# Nanobody replacements against a bacterial plasmid stabilization protein

The starting design was a 124-residue nanobody (VHH) that lay across a helix of its target, a bacterial plasmid stabilization protein. All structures and binding effects here were computed, not measured.

Target sequence: MMCTPRRSDCWVIEVRYHEAAEAELYEALGFLELRAKGLGRRLLREVRRTAARIAECPLLAPEIRPGVRKRGVHTFPYALVYAIEDDGVLILAVAHGSRRPDYWGGRLAAP

Starting nanobody: QVQLVESGGGLVQAGGSLRLSCAASERTFNLNVMGWFRQAPGKEREFVAAIAWTDGRTDYADSVKGRFTISRDNNKNTISLQMNSLKPEDTAVYYCAAVQRVSRDDVGGPSEHWGQGTQVTVSS

Folding the sequences together gives this model.
């Protein structure tokens, strides 16, 4: 299983967000920013870092369901749930740890 | 921008209950999360509770968990805070707050939308 980028300057796996996952991100940022000014920005940075690591090594995280994987966001109680597509990665959910484990299942049928 | 108006404050005996309401202006589609803060004399404003607009997910400060319940009212532009088992330590001005949609391409902070506050006084 290859996790190393083939070329550091020319090859990037595209990462895109399901509409519902993007909405979850916006709400997660809002929850944190209400708790303390600047925490939303920190979450956004950590989500972006996690998405970048997924793009570099999409197969590293174990499957939680056939074709679906999950990777934790550092520091915060969120995870990025994703599927690997022919030409990139689709983020299915920005999932808070308190949510049911597979609440996002309906998103596999419609991006 | 959005305008927030709190109501429902007052004087209550320890162990009693109050229900606060906050009405938001017409721009509810720009609001991702709404919540309550409080500020006691000589203390910094502190987070109390928040609710997500779309799925109703809630969050609470440890000091109020189990006693306070945030909810969205039947009117989409209104949230409420049910405060039970009130203690003198809950005495404060309570502020409603809202967070607008954050840009996905920039680290734009949430909008700083605050109400004018409503006084809650809990006597022992």
């Amino acid at each position: 299983m290859m996790c190393t980028p083939r070329r550091s300057d020319c090859w990037v796996i595209e990462v895109r967000y399901h509409e519902a996952a993007e909405a979850e991100l916006y709400e997660a940022l809002g929850f944190l920013e209400l708790r303390a000014k600047g925490l939303g920005r920190r979450l956004l940075r950590e989500v972006r870092r996690t998405a970048a690591r997924i793009a570099e090594c999409p197969l590293l995280a174990p499957e939680i369901r056939p074709g679906v994987r999950k990777r934790g966001v550092h520091t915060f109680p969120y995870a990025l749930v994703y599927a690997i597509e022919d030409d990139g990665v689709l983020i299915l959910a920005v999932a808070h740890g308190s949510r049911r484990p597979d609440y996002w299942g309906g998103r596999l049928a419609a991006p | 921008q959005v305008q927030l108006v709190e109501s429902g404050g007052g004087l209550v005996q320890a162990g009693g209950s109050l229900r606060l309401s906050c009405a938001a202006s017409e721009r509810t589609f720009n609001l991702n999360v709404m919540g309550w803060f409080r500020q006691a004399p000589g203390k910094e404003r502190e987070f109390v509770a928040a609710i997500a607009w779309t799925d109703g997910r809630t969050d609470y400060a440890d000091s109020v968990k189990g006693r306070f319940t945030i909810s969205r009212d039947n009117n989409k532009n209104t949230i409420s805070l049910q405060m039970n088992s009130l203690k003198p330590e809950d005495t404060a001005v309570y502020y409603c707050a809202a967070v607008q949609r954050v840009s996905r391409d920039d680290v734009g902070g949430p909008s700083e939308h605050w109400g004018q506050g409503t006084q809650v006084t809990v006597s022992s």

Numbering runs sequentially along each chain, not by an antibody scheme. The three CDR loops and framework Phe37 and Phe47 covered the target's Tyr26, Glu27, Gly30, Phe31 and Leu34, with salt bridges to target Glu22, Arg35 and Arg99 around this patch. Every replacement was in the binder, and each candidate was built on and compared with the reference, the best design up to that point.

## 1. Asn32→Lys/Ala50→Leu/Arg104→Thr

Asn32 in CDR1 touched target Glu27, and Ala50 in CDR2 touched target Phe31. Arg104 in CDR3 formed a salt bridge with target Glu22 and also met Tyr26 and Arg48. The computed verdict was that these replacements weakened binding. No reliable pose emerged, so crowding at 50 and a lost salt bridge were only possible causes.

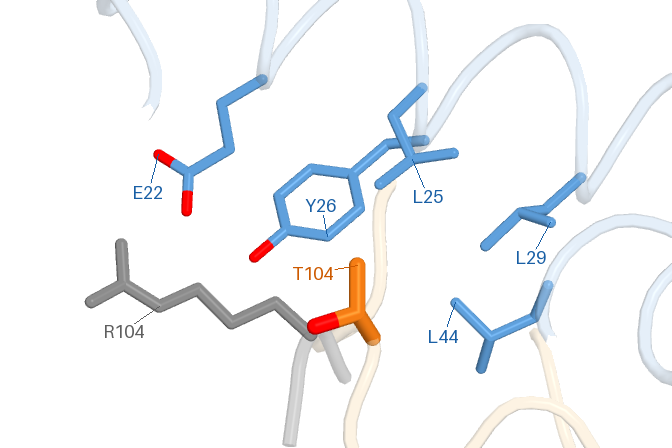
Arg104→Thr near target Glu22, Tyr26 and Leu44, with the old side chain gray, the new one orange and target residues blue. Here and below, any dashes link polar atoms that lie close in one sampled model; only those that persist from model to model count as bonds in the text.

## 2. Arg57→Trp

Arg57 in CDR2 lay against target Phe31 and His96, hydrogen bonding to the histidine. Swapping in tryptophan gave a weaker predicted binder. The complex could not be modelled with confidence; the rigid indole may have fitted poorly where a flexible chain had lain.

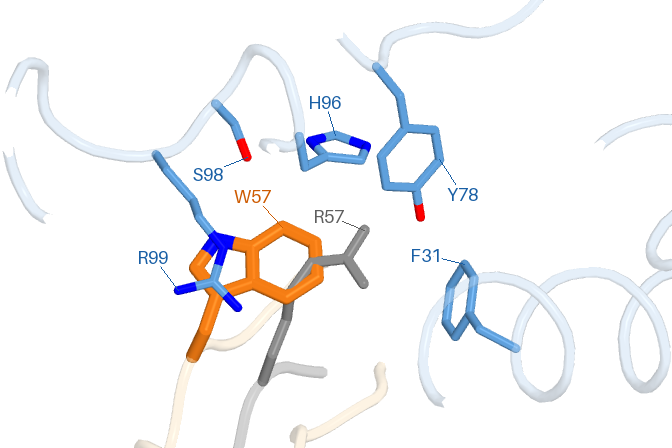
Arg57→Trp beside target Phe31, Tyr78 and His96.

## 3. Asp105→Gln

Asp105 in CDR3 only grazed target Arg48. Glutamine, it seemed, left predicted affinity far lower. There was no dependable pose, and so faint a contact did not explain the loss. The aspartate may have helped shape CDR3.

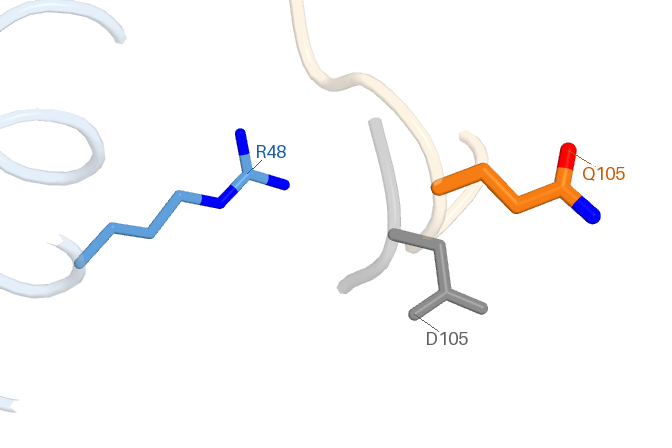
Asp105→Gln near target Arg48.

## 4. Val33→Ala

Val33 in CDR1 sat centrally, against target Glu27, Gly30, Phe31 and Leu34. With alanine in place, the candidate was predicted to outbind the reference, and it was carried forward. Ala33 touched only target Phe31, but binder Ala50 now reached target Leu34, and binder Asp55 gained a backbone hydrogen bond to target Glu27. The smaller side chain probably let its neighbours settle closer to the helix.

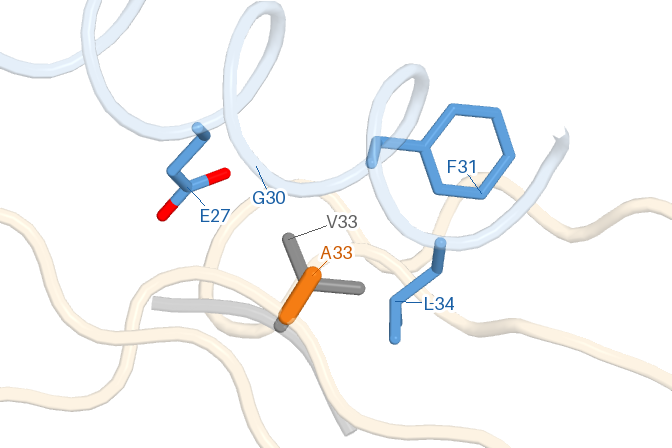
Val33→Ala facing target Glu27, Gly30, Phe31 and Leu34.

## 5. Arg57→Ile/Val107→Ile

Arg57 now rested on target Phe31 and His96 and hydrogen bonded to Tyr78, while Val107 in CDR3 brushed target Arg41. The modelling suggested that the pair strengthened binding, and it became the reference.

Ile57 kept the packing on Phe31 and His96, and Ile107 reached target Leu29, Glu33, Gly40 and Arg41. Some packing elsewhere, on target Tyr26, Glu33 and Leu34, was lost. A compact hydrophobe may have suited the rings near 57 better than bulky tryptophan had, but either replacement could have supplied the gain.

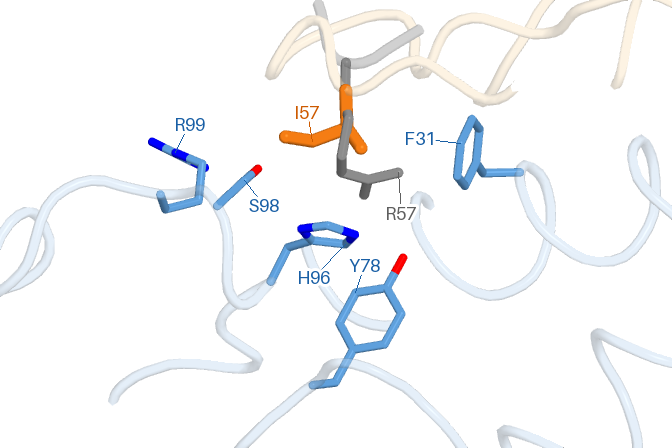
Arg57→Ile beside target Phe31, Tyr78 and His96.

## 6. Ala52→Met/Thr54→Ser/Arg104→Ile

In CDR2, Ala52 touched target Glu27 and Phe31, and Thr54 held Glu27 by backbone and side-chain hydrogen bonds. Arg104 paired with target Glu22 and made a backbone hydrogen bond with Tyr26. Swapping in all three produced a much weaker predicted binder.

Met52 extended to target Ala28, and both Ser54 and binder Asp55 lacked their backbone bonds to Glu27. Ile104 packed against target Tyr26 and Leu44 without the salt bridge. The added nonpolar contact apparently did not repay the lost polar ones.

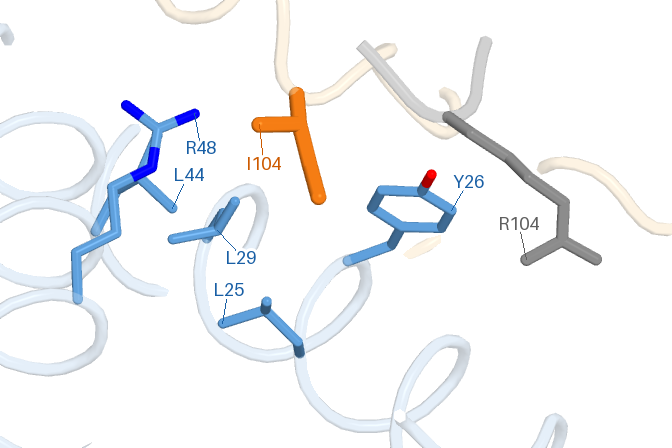
Arg104→Ile near target Tyr26, Leu44 and Arg48, with the old binder laid onto the new pose.

## 7. Thr54→Asn

Thr54 gripped target Glu27 through its backbone and hydroxyl. Asparagine appeared to leave predicted affinity about where it was, and threonine stayed. Asn54 preserved both kinds of hydrogen bond, suggesting that an amide could stand in for the hydroxyl. Elsewhere, binder Ile107 left target Arg41, and binder Glu112 came near the like-charged target Glu33.

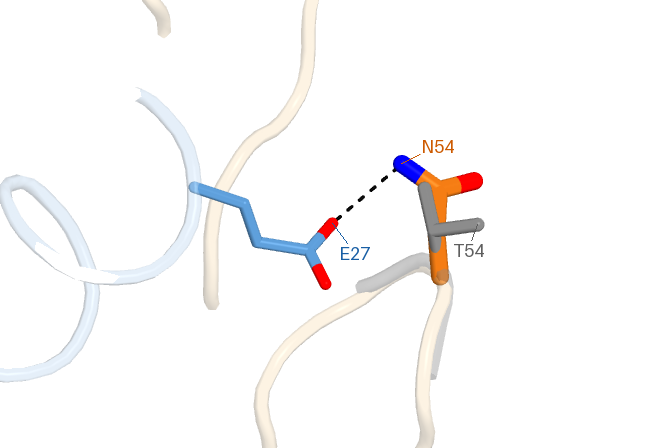
Thr54→Asn next to target Glu27.

## 8. Ala33→Tyr

Ala33 rested against target Phe31. With tyrosine there, the candidate fell far short of the reference in predicted binding. No credible pose was found. Alanine had already beaten valine, so the likely reason was a lack of room against the helix.

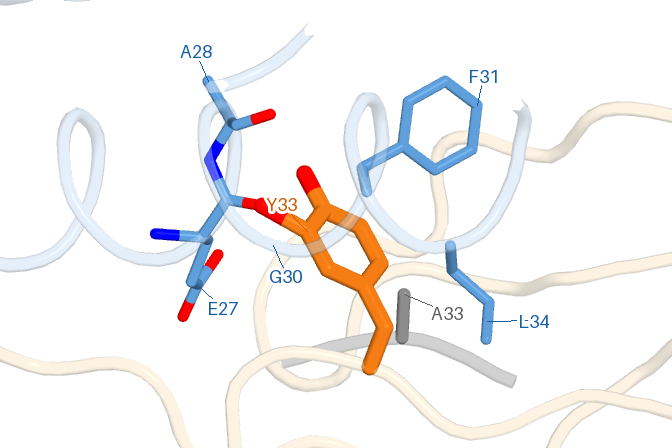
Ala33→Tyr among target Glu27, Gly30, Phe31 and Leu34.

## 9. Gly109→Lys

Gly109 in CDR3 had only a marginal contact with target Glu33. The prediction was that lysine left binding roughly unchanged, so the reference stood. Lys109 formed no lasting contact, even with that glutamate, and probably faced solvent.

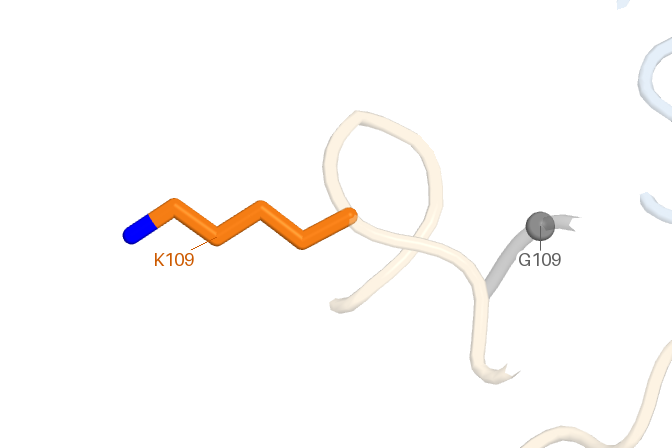
Gly109→Lys, with the old binder laid onto the new pose and no target residue close enough to draw.

## 10. Asn32→Leu

Asn32 hydrogen bonded to the backbone of target Tyr26 and touched Glu27. Swapping in leucine yielded a stronger predicted binder, which became the reference. Leu32 spread over target Tyr26, Glu27 and Gly30, while binder Ile107 slipped off target Arg41. Glycine leaves a helix surface exposed, and covering it and the nearby tyrosine with a hydrophobe plausibly outweighed the lost hydrogen bond.

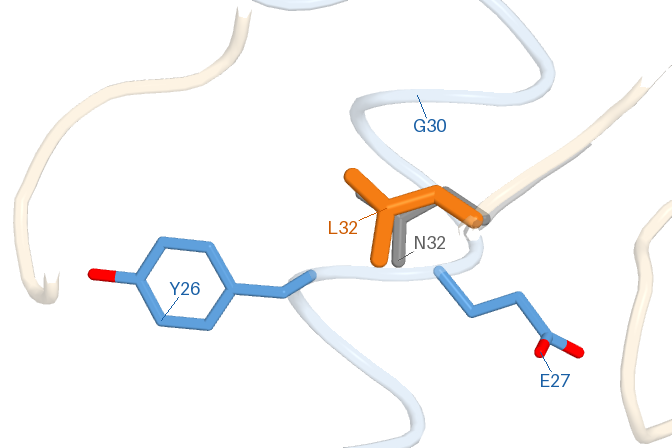
Asn32→Leu against target Tyr26, Glu27 and Gly30.

## 11. Leu32→Asn/Val99→Ile/Ile107→Val

Leu32 covered target Tyr26, Glu27 and Gly30. In CDR3, Val99 touched target Gly30 and Leu34, and Ile107 touched target Leu29. Together, the replacements seemed to lower predicted affinity.

Asn32 no longer reached Tyr26, Val107 had no stable partner, and Ile99 kept valine's contacts. Binder Asp59, Arg104 and Pro110 also lost contacts. Undoing the favorable leucine probably contributed, though the shares could not be separated.

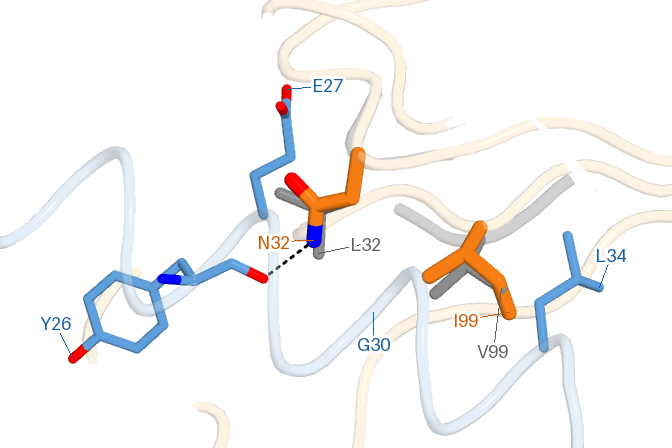
Leu32→Asn/Val99→Ile along target Tyr26, Glu27, Gly30 and Leu34.

## 12. Ala50→Lys/Thr54→Asn

Ala50 sat against target Phe31 and Leu34, and Thr54 hydrogen bonded to target Glu27. With both replaced, the candidate was predicted to underperform the reference by a wide margin. Its pose was uncertain. Asn54 alone had been tolerated earlier, so suspicion fell on lysine, a long, charged side chain in a snug hydrophobic spot.

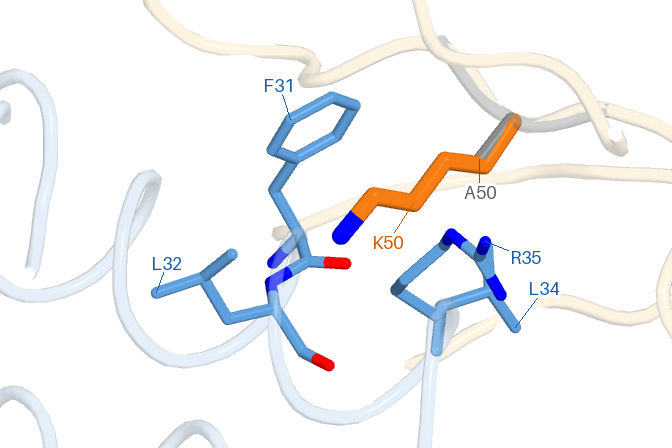
Ala50→Lys near target Phe31, Leu34 and Arg35, with the candidate laid onto the earlier design's pose.

## 13. Gly109→Pro

Gly109 had no persistent target contact in this reference. The computed expectation was that proline made little difference to binding, and glycine was retained. Pro109 also stayed clear of the target; binder Pro110 picked up target Glu33, while binder Arg104 lost its backbone bond with target Tyr26. As with lysine, the position seemed permissive.

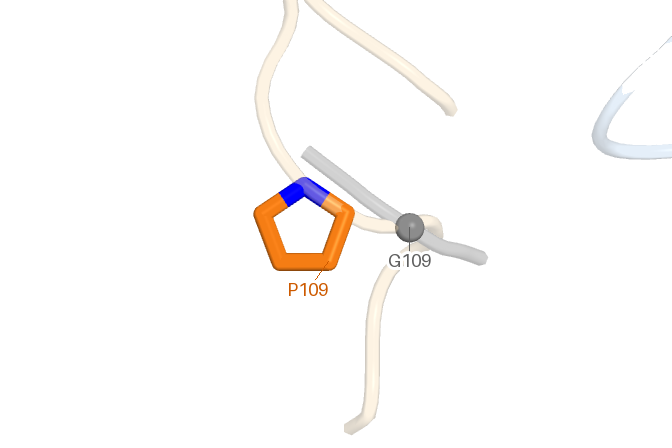
Gly109→Pro, with no target residue close enough to draw.

## 14. Ala52→Met

Ala52 lay against target Glu27 and Phe31. Swapping in methionine alone gave a weaker predicted binder. Met52 touched target Ala28 and Phe31 but not Glu27, and binder Asp55 stopped packing on target Arg99. The longer chain probably nudged CDR2 out of position, which may also have contributed to candidate 6's loss.

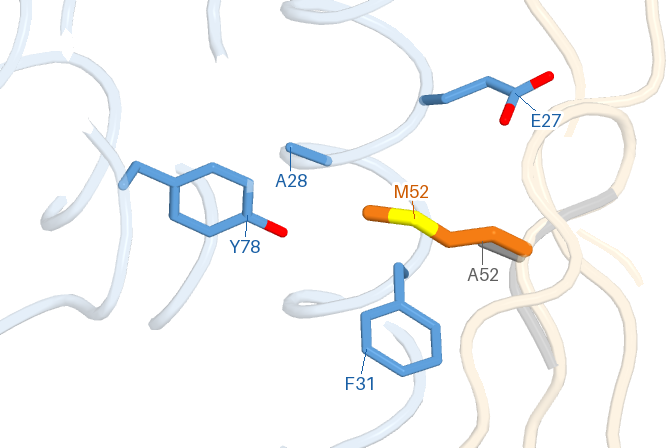
Ala52→Met among target Glu27, Ala28, Phe31 and Tyr78.

## 15. Gly35→Glu/Asp105→Ile

Gly35, at the end of CDR1, skimmed target Leu34, and Asp105 skimmed target Tyr26. The pair appeared to leave predicted affinity much lower. No trustworthy pose was obtained. Glutamate may have brought bulk and charge too near the leucine, but losing Asp105 had already been costly on its own.

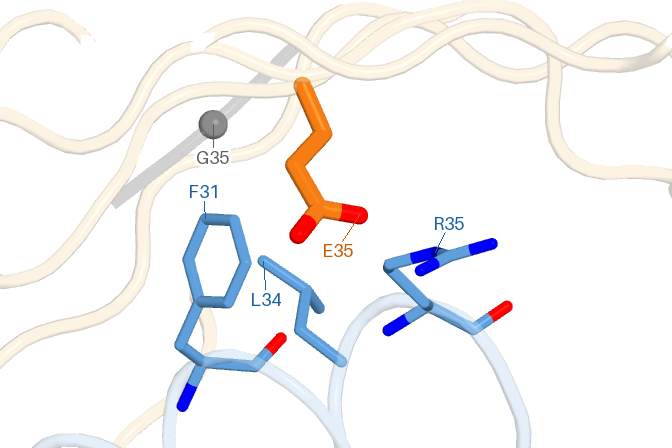
Gly35→Glu near target Phe31, Leu34 and Arg35.

## 16. Asp55→Ser/Val99→Ile/Gln100→Arg

Asp55 in CDR2 formed a salt bridge with target Arg99 and a backbone hydrogen bond to target Glu27, whose negative charge lay close to its own. Val99 touched target Gly30 and Leu34, and Gln100 in CDR3 had no regular partner. With these replacements in place, the candidate was predicted to outbind the reference and took its place.

Ser55 gave up the salt bridge but kept the backbone bond and added a side-chain hydrogen bond to Glu27. Ile99 also reached target Glu33, while Arg100 made no lasting contact. Binder Ala50 and Pro110 left target Leu34, and binder Glu112 approached target Glu33. Trading repulsion for a hydrogen bond was a plausible source of the gain, though serine was never tested alone.

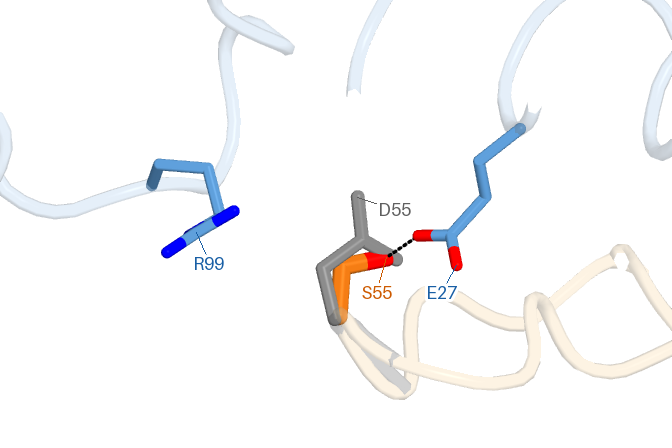
Asp55→Ser near target Glu27 and Arg99.

## 17. Ser55→Arg/Asp59→Leu/Ala97→Phe

Ser55 hydrogen bonded to target Glu27, Asp59 in CDR2 formed a salt bridge with target Arg35, and Ala97 in CDR3 scarcely reached target Leu34. The prediction was that this set greatly weakened binding. The candidate could not be placed with confidence. Arg55 might have been repelled by target Arg99, Leu59 could not form the salt bridge, and Phe97 may have lacked room.

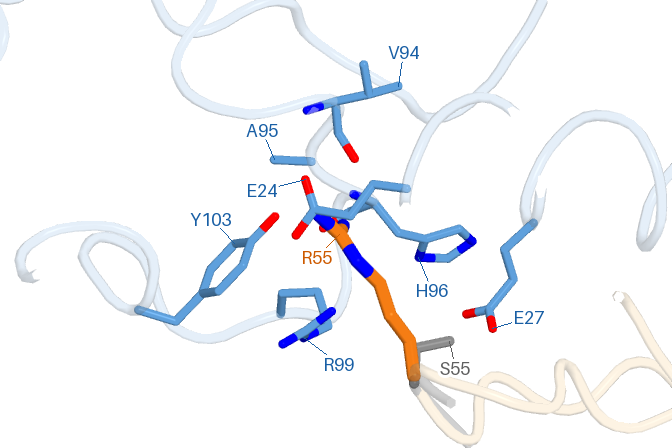
Ser55→Arg near target Glu27, His96 and Arg99, with the candidate laid onto the earlier design's pose.

## The resulting design

Candidate 16 was the best overall, with a confidently modelled interface and far better predicted binding than the start. It carried Asn32→Leu/Val33→Ala/Asp55→Ser/Arg57→Ile/Val99→Ile/Gln100→Arg/Val107→Ile.

Final sequence: QVQLVESGGGLVQAGGSLRLSCAASERTFNLLAMGWFRQAPGKEREFVAAIAWTSGITDYADSVKGRFTISRDNNKNTISLQMNSLKPEDTAVYYCAAIRRVSRDDIGGPSEHWGQGTQVTVSS

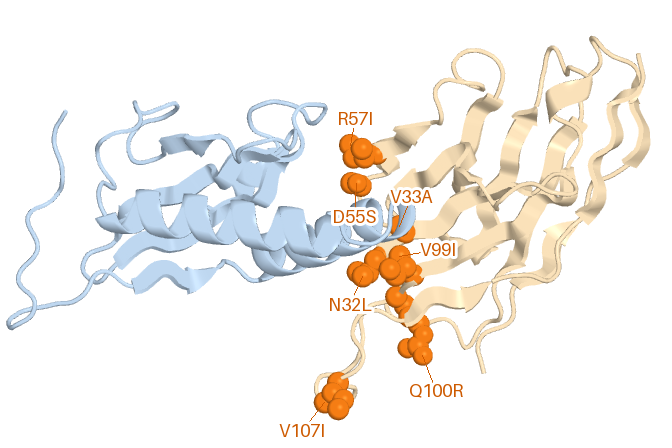
The whole final complex, with the target pale blue, the binder pale orange and side chains that differ from the start as orange spheres.

## What the target wanted from a binder

The predictions favored a close hydrophobic fit along the target helix from Tyr26 to Leu34. The clearest gains, each isolated, came from alanine at binder position 33 against target Phe31 and leucine at 32 over target Tyr26 and Gly30. Binder Ala50 and Ala52 also met Phe31, and framework Phe37 covered target Leu34. Isoleucines at 57, on target Phe31 and His96, and at 99, on target Gly30 and Leu34, fitted well but were accepted only alongside other replacements.

Around that core, the models favored small neutral hydrogen-bond donors for target Glu27: threonine or asparagine at binder 54, and probably serine at 55. Binder Asp59 remained paired with target Arg35, while position 109 tolerated both lysine and proline.

The predictions argued against bulk at binder 33 and 52, tryptophan at 57, and replacing Asp105 despite its slight contact. Larger side chains at 35, 50 and 97, arginine at 55, and loss of Asp59 or Arg104 appeared only in unfavorable combinations, so those warnings were less certain.